# Side-chain swaps in an antibody Fv modelled against an Enterococcus faecalis regulator

The starting design is an antibody Fv that sits on a UvrC-family transcriptional regulator from Enterococcus faecalis, mainly through its long CDR-H3 loop.

Target: MVARKKYDHFGIEIGRWNRDNVVNKIECDCGQLANKVRGKHEFFECADCGRCYHKERGEYVIKKTI

Starting design: VH: QVQLQESGPGLVKPSETLSLTCTVSGGSVNDPYFHWGWIRQPPGKGLEWIGSIDHSGSTNYNPSLKSRVTISVDTSKNQFSLKMNSMTAADTAVYYCARIQWTLYLEDGLYVSAWFRYWGQGTLVTVSS VL: QSALTQPPSVSGAPGQRVAISCTGSSANIGEATSVHWYQQLPRTAPKLLIYGAEIRASGVPDRFSGSQSGTSASLVITGLQPEDEADYFCQSVDINTLALVFGTGTKVTVL

Numbering is sequential along each chain. CDR-H3 reaches from target V37 and K40, across the strand residues F43 and E45, to the C-terminal T65 and I66. Heavy Y33 and F34 lie against the target's C49 to R51 stretch, while the light chain meets target N35, R38 and A47.

All structures and the effects of all swaps are computed, not measured. Each variant is built on and compared with the incumbent, the best design so far.

## Heavy Y to F at position 105 and L to D at position 110

These CDR-H3 swaps are predicted to impair binding severely and are dropped. In the incumbent, heavy Y105 rests against target F43, and the heavy L110 backbone hydrogen-bonds to target K40. The variant removes a hydroxyl and adds a charge, but has no reliable pose to show which matters.

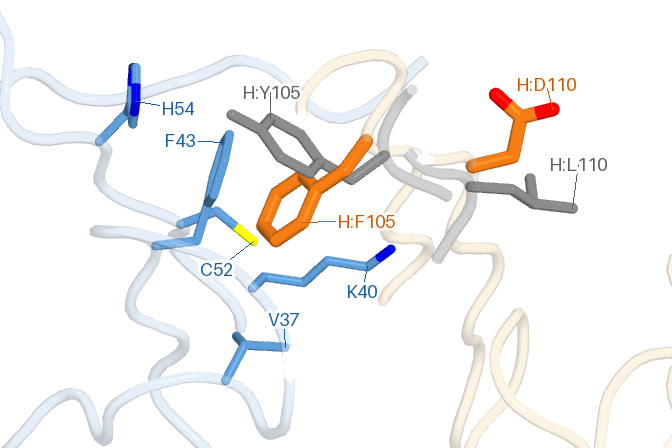
Heavy Y to F at 105 and L to D at 110, with old side chains gray, new ones orange, and target V37, K40 and F43 blue. Here and below, any dashes link polar atoms that lie close in one sampled model; the text follows the consensus of the predictions, so the two can differ.

## Heavy Q to N at position 101 and W to Y at position 115

Predicted binding improves, and this variant becomes the incumbent. Both swaps shrink CDR-H3 side chains. Heavy Q101 hydrogen-bonds to the target C46 backbone and contacts G50, whereas N101 bonds to the A47 backbone. Heavy W115 packs against target E45 and A47, which Y115 only grazes. Smaller residues may seat the loop better, though neither swap can be credited alone.

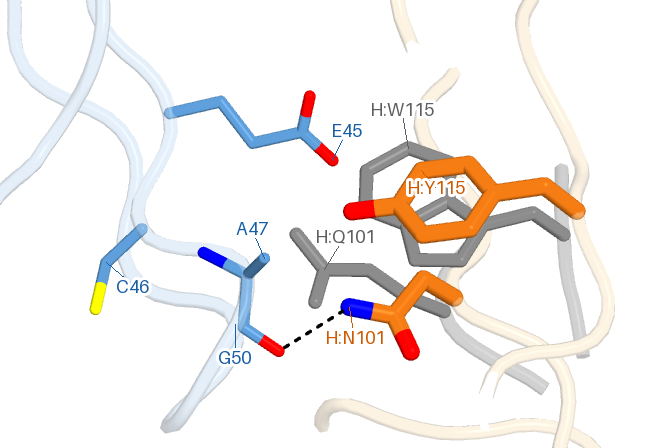
Heavy Q to N at 101 and W to Y at 115, beside target E45, C46, A47 and G50.

## Heavy L to I at position 104 and Y to S at position 105, light G to T at position 52

The combination is predicted to impair binding sharply and is discarded. In the incumbent's CDR-H3, heavy L104 meets target I66 and heavy Y105 meets target F43; light G52, in CDR-L2, skims target R38. Serine removes a ring, and the other swaps add branching near the backbone. Without a dependable pose, the cause stays open.

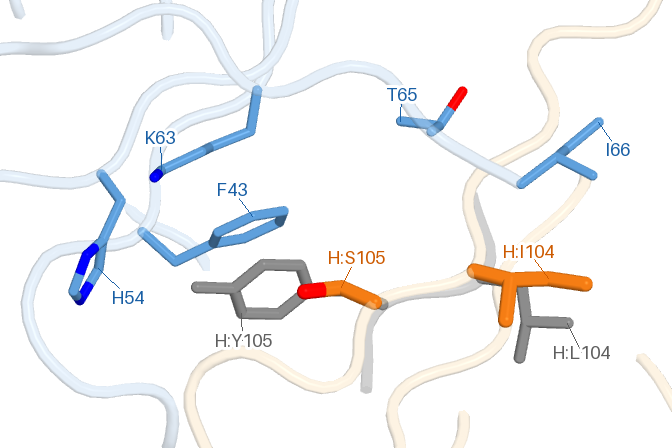
Heavy L to I at 104 and Y to S at 105, near target F43, T65 and I66.

## Light E to D at position 54

Predicted binding is essentially unchanged, so the incumbent stays. Light E54, in CDR-L2, only brushes target R38, and the shorter D54 keeps the charge but has no lasting contact. That marginal touch apparently contributes little.

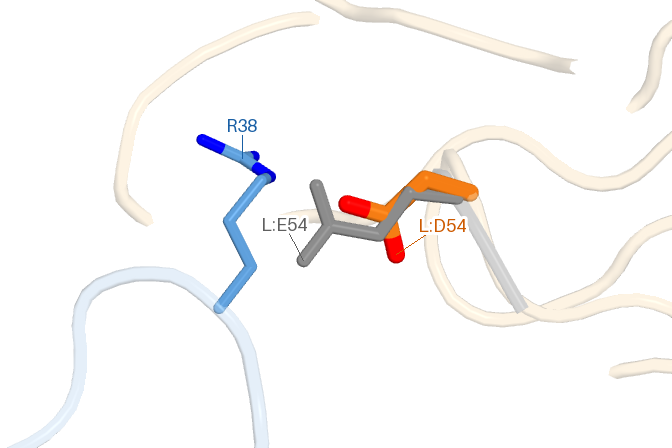
Light E to D at 54, near target R38.

## Heavy T to A at position 103 and Y to T at position 111, light I to V at position 55

Together these are predicted to impair binding and are not kept. In CDR-H3, heavy T103 packs against target F43 and T65 and hydrogen-bonds to E45; alanine gives up these interactions. Heavy T111 trades the ring's packing on target V37 and K40 for a hydrogen bond to K40. Light V55, in CDR-L2, still meets target N35.

Heavy Y105 gains packing, but light T33 and Q68 lose their hydrogen bonds to target R38. Trimming two well-seated heavy side chains plausibly outweighs the gains.

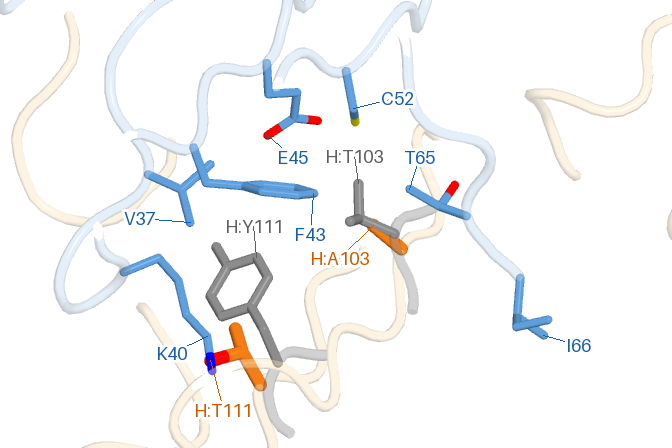
Heavy T to A at 103 and Y to T at 111, with target V37, K40, F43, E45 and T65.

## Heavy Y to H at position 111 and Y to F at position 115, light I to M at position 55

This variant is also predicted to impair binding, leaving the incumbent in place. Heavy H111 keeps target V37 and K40 and adds F43, heavy F115 settles against target A47, and light M55 retains target N35. These contacts do not explain the decline, although light T33 and Q68 again lose their bonds to target R38.

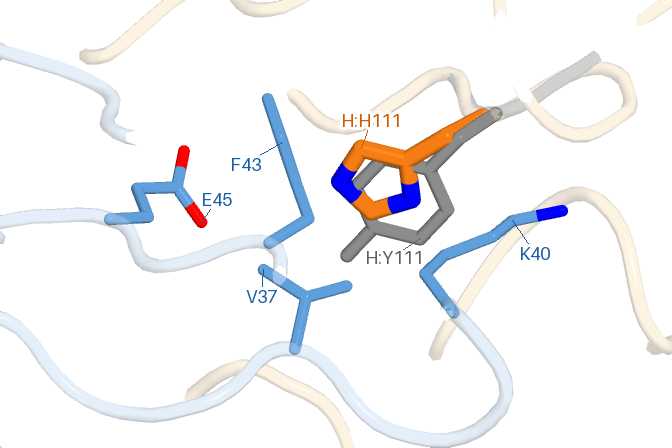
Heavy Y to H at 111, with target V37, K40, F43 and E45.

## Heavy L to D at position 104

The swap is predicted to impair binding and is rejected. Heavy L104 packs against target I66, while aspartate scarcely reaches T65 or I66. Nearby, heavy W102 loses its bond to the target I66 backbone, and heavy T103 leaves target T65. A carboxylate probably suits this nonpolar contact poorly, loosening the neighboring stretch of CDR-H3.

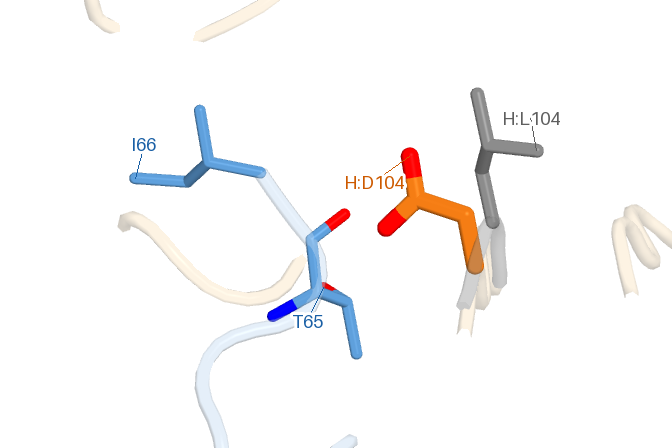
Heavy L to D at 104, beside target T65 and I66.

## Heavy N to G at position 101 and Y to F at position 105

Binding is predicted to weaken, and neither swap is retained. Glycine removes heavy N101's hydrogen bond to the target A47 backbone and may make CDR-H3 more flexible. Heavy F105 keeps target F43 and adds C52 and T65, while light Q68 loses its bond to target R38. Glycine is the likelier culprit, but is not tested alone.

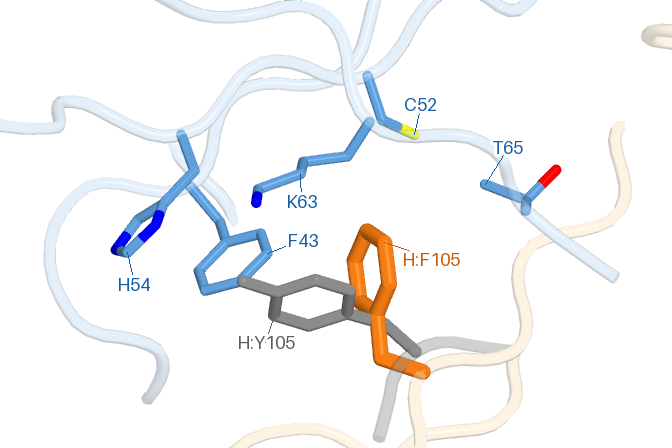
Heavy Y to F at 105, with target F43, C52 and T65.

## Heavy F to L at position 34, W to F at position 102 and F to L at position 116

The three swaps are predicted to improve binding and pass into a new incumbent. In CDR-H1, heavy L34 only grazes target C49 and G50, where phenylalanine packs. In CDR-H3, heavy F102 stays against target I66 but lacks tryptophan's hydrogen bond to its backbone. Heavy position 116 has no persistent target contact either way.

Elsewhere, heavy N101 gains a bond to the target C46 backbone, and light A53 meets target R38. Reduced bulk may let the Fv settle differently, although the individual contributions are unresolved.

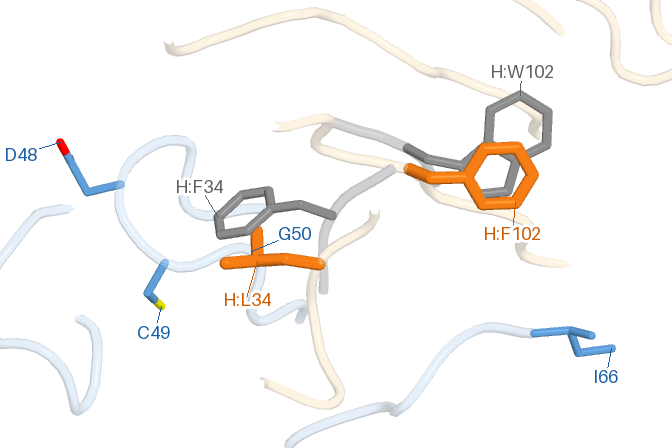
Heavy F to L at 34 and W to F at 102, with target C49, G50 and I66.

## Heavy Y to W at position 33 and Y to V at position 105

This pair is predicted to impair binding and is set aside. Heavy W33, in CDR-H1, extends its packing from target G50 and R51 to I62 and K64, and heavy V105 still meets target F43. New hydrogen bonds form, but heavy T103 leaves target F43, and heavy D108 and L110 lose bonds to target H41 and K40, respectively. A broader CDR-H1 contact apparently cannot offset the rearranged CDR-H3.

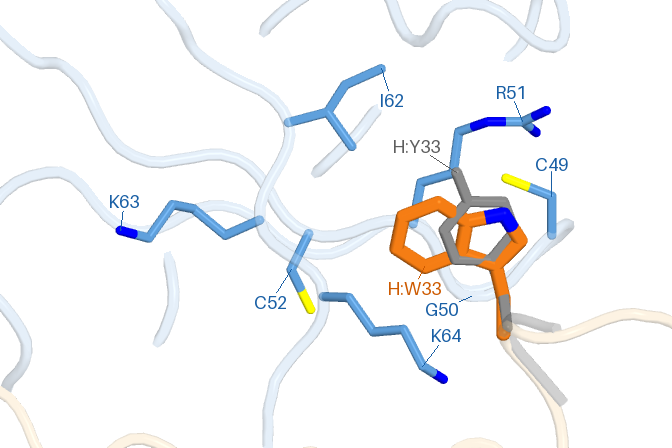
Heavy Y to W at 33, with target G50, R51, I62 and K64.

## Heavy Y to E at position 33, H to Q at position 55 and E to W at position 107

A large loss of binding is predicted, and the incumbent stands. Heavy E33 abandons target G50 and R51 for K64, while heavy Q55, in CDR-H2, loses a faint contact with that lysine. Heavy W107 lies against target H54, escaping glutamate's unfavorable proximity to target E56 but forfeiting its salt bridge with K63. Losing both ring packing and this charge pair may explain the drop, despite a new salt bridge between heavy R117 and target D48.

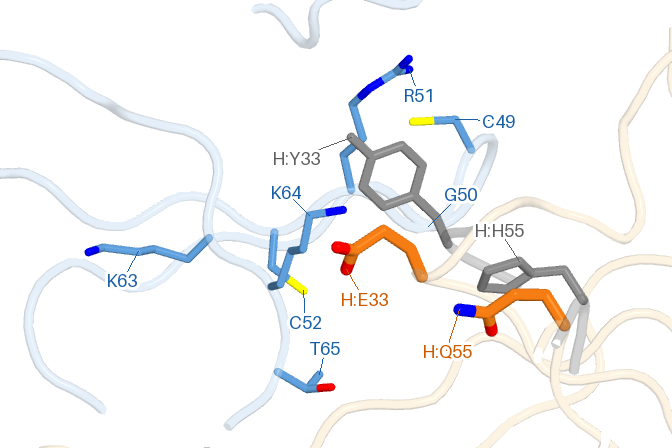
Heavy Y to E at 33 and H to Q at 55, near target G50, R51 and K64.

## Heavy R to L at position 117

This swap is predicted to improve binding and joins the incumbent. Heavy R117, at the base of CDR-H3, sits at the fringe of target A47 and D48; leucine just brushes A47. Heavy L34 now packs against target C49. The benefit may be indirect, with an uncharged residue letting the adjacent loops fit better.

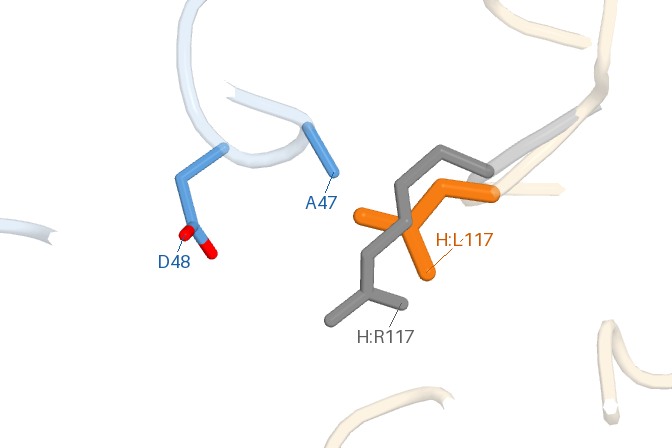
Heavy R to L at 117, near target A47 and D48.

## Heavy Y to R at position 111

Arginine is predicted to impair binding greatly and is not adopted. It keeps tyrosine's contacts with target V37 and K40, adds F43 and forms a salt bridge with E45, while heavy D108 loses its bond to the target H41 backbone. Placing a positive charge beside target K40 may cost more than the salt bridge returns. Tyrosine's broad, neutral ring appears to suit this site.

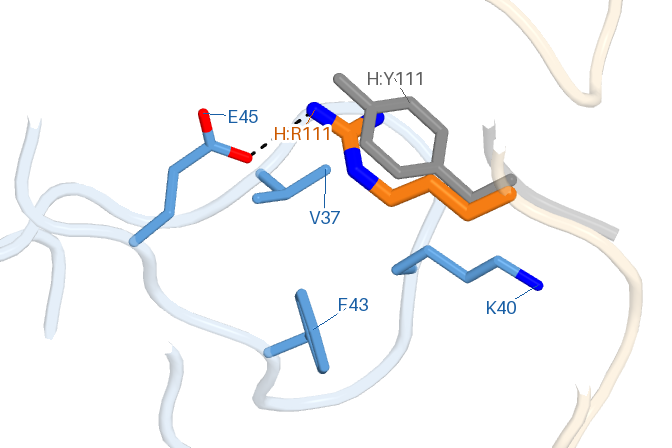
Heavy Y to R at 111, with target V37, K40, F43 and E45.

## Heavy N to D at position 101, L to M at position 104 and Y to W at position 105

Predicted binding falls steeply, so these swaps are discarded. The incumbent's three residues engage the target C46 and A47 backbone, I66 and F43, respectively. Aspartate cannot donate hydrogen bonds as asparagine does, and tryptophan adds bulk, but the pose is too uncertain to test either explanation.

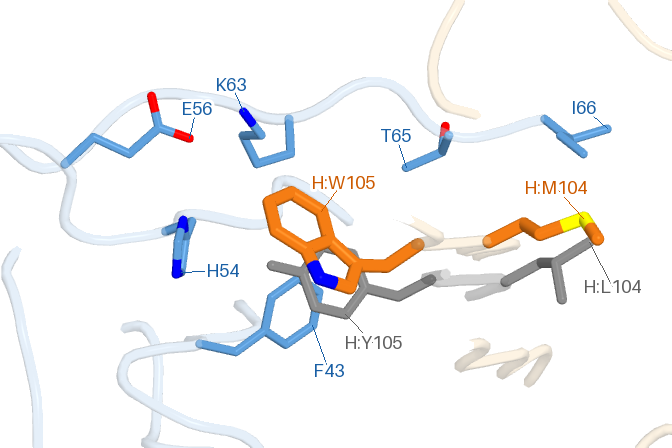
Heavy Y to W at 105 and L to M at 104, near target F43, T65 and I66.

## Heavy R to S at position 99, light E to D at position 54

The pair is predicted to impair binding severely and is dropped. Heavy R99, in CDR-H3, hydrogen-bonds to the backbone of target A47 and D48, which serine does not reach. Heavy L34 and N101 also lose their contacts with target C49 and C46, respectively. Light D54 remains marginal to target R38 and makes little difference alone on an earlier incumbent, pointing to the lost arginine.

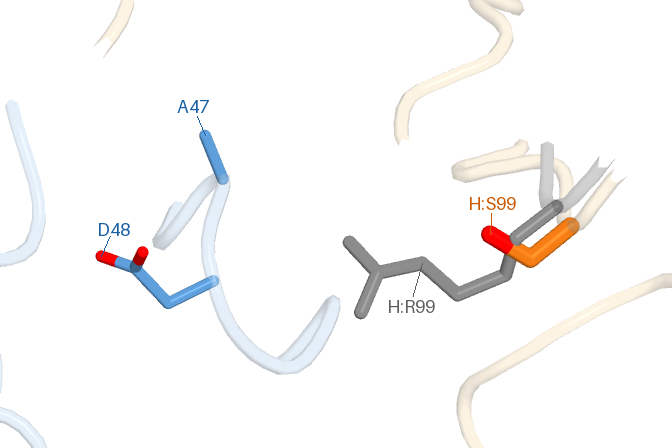
Heavy R to S at 99, beside target A47 and D48.

## Heavy Y to F at position 33

Predicted binding stays about level, and the incumbent keeps its tyrosine. Both rings pack against target G50, R51 and I62, suggesting that the hydroxyl is dispensable.

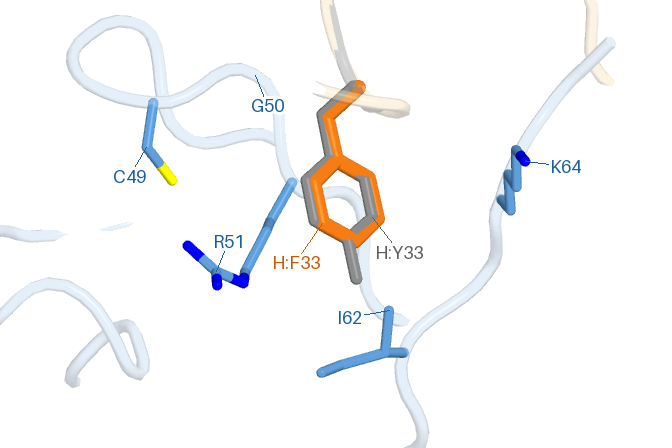
Heavy Y to F at 33, with target G50, R51 and I62.

## The final design and what the target favors

The best design carries heavy L34, N101, F102, Y115, L116 and L117, with the light chain unchanged. It is predicted to bind far better than the start, with moderate confidence in the modelled interface.

Final design: VH: QVQLQESGPGLVKPSETLSLTCTVSGGSVNDPYLHWGWIRQPPGKGLEWIGSIDHSGSTNYNPSLKSRVTISVDTSKNQFSLKMNSMTAADTAVYYCARINFTLYLEDGLYVSAYLLYWGQGTLVTVSS VL: QSALTQPPSVSGAPGQRVAISCTGSSANIGEATSVHWYQQLPRTAPKLLIYGAEIRASGVPDRFSGSQSGTSASLVITGLQPEDEADYFCQSVDINTLALVFGTGTKVTVL

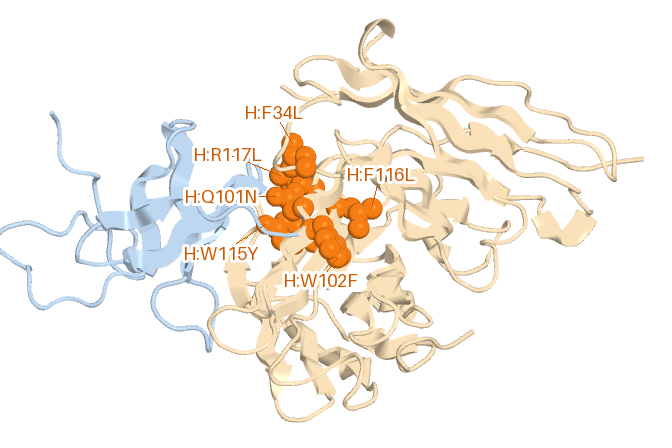
The final complex, with the target pale blue, the binder pale orange and changed side chains as orange spheres.

The predictions favor hydrogen-bond donors, heavy R99 and N101, facing the backbone of target C46 to D48. They also favor nonpolar heavy L104 against target I66, tyrosine at heavy 111 against target V37 and K40, and tyrosine or phenylalanine at heavy 33 over target G50 and R51. Heavy T103 and Y105 at target F43, heavy E107 at target K63, and light-chain contacts with target N35 and R38 appear worth preserving, though the evidence comes from combined swaps.

Leucine is preferred to arginine at heavy 117, and smaller residues at heavy 34, 101, 102, 115 and 116 are favored in combination. The predictions argue against aspartate at heavy 104, arginine at heavy 111, shortening heavy R99, and adding contacts at the expense of the existing CDR-H3 fit.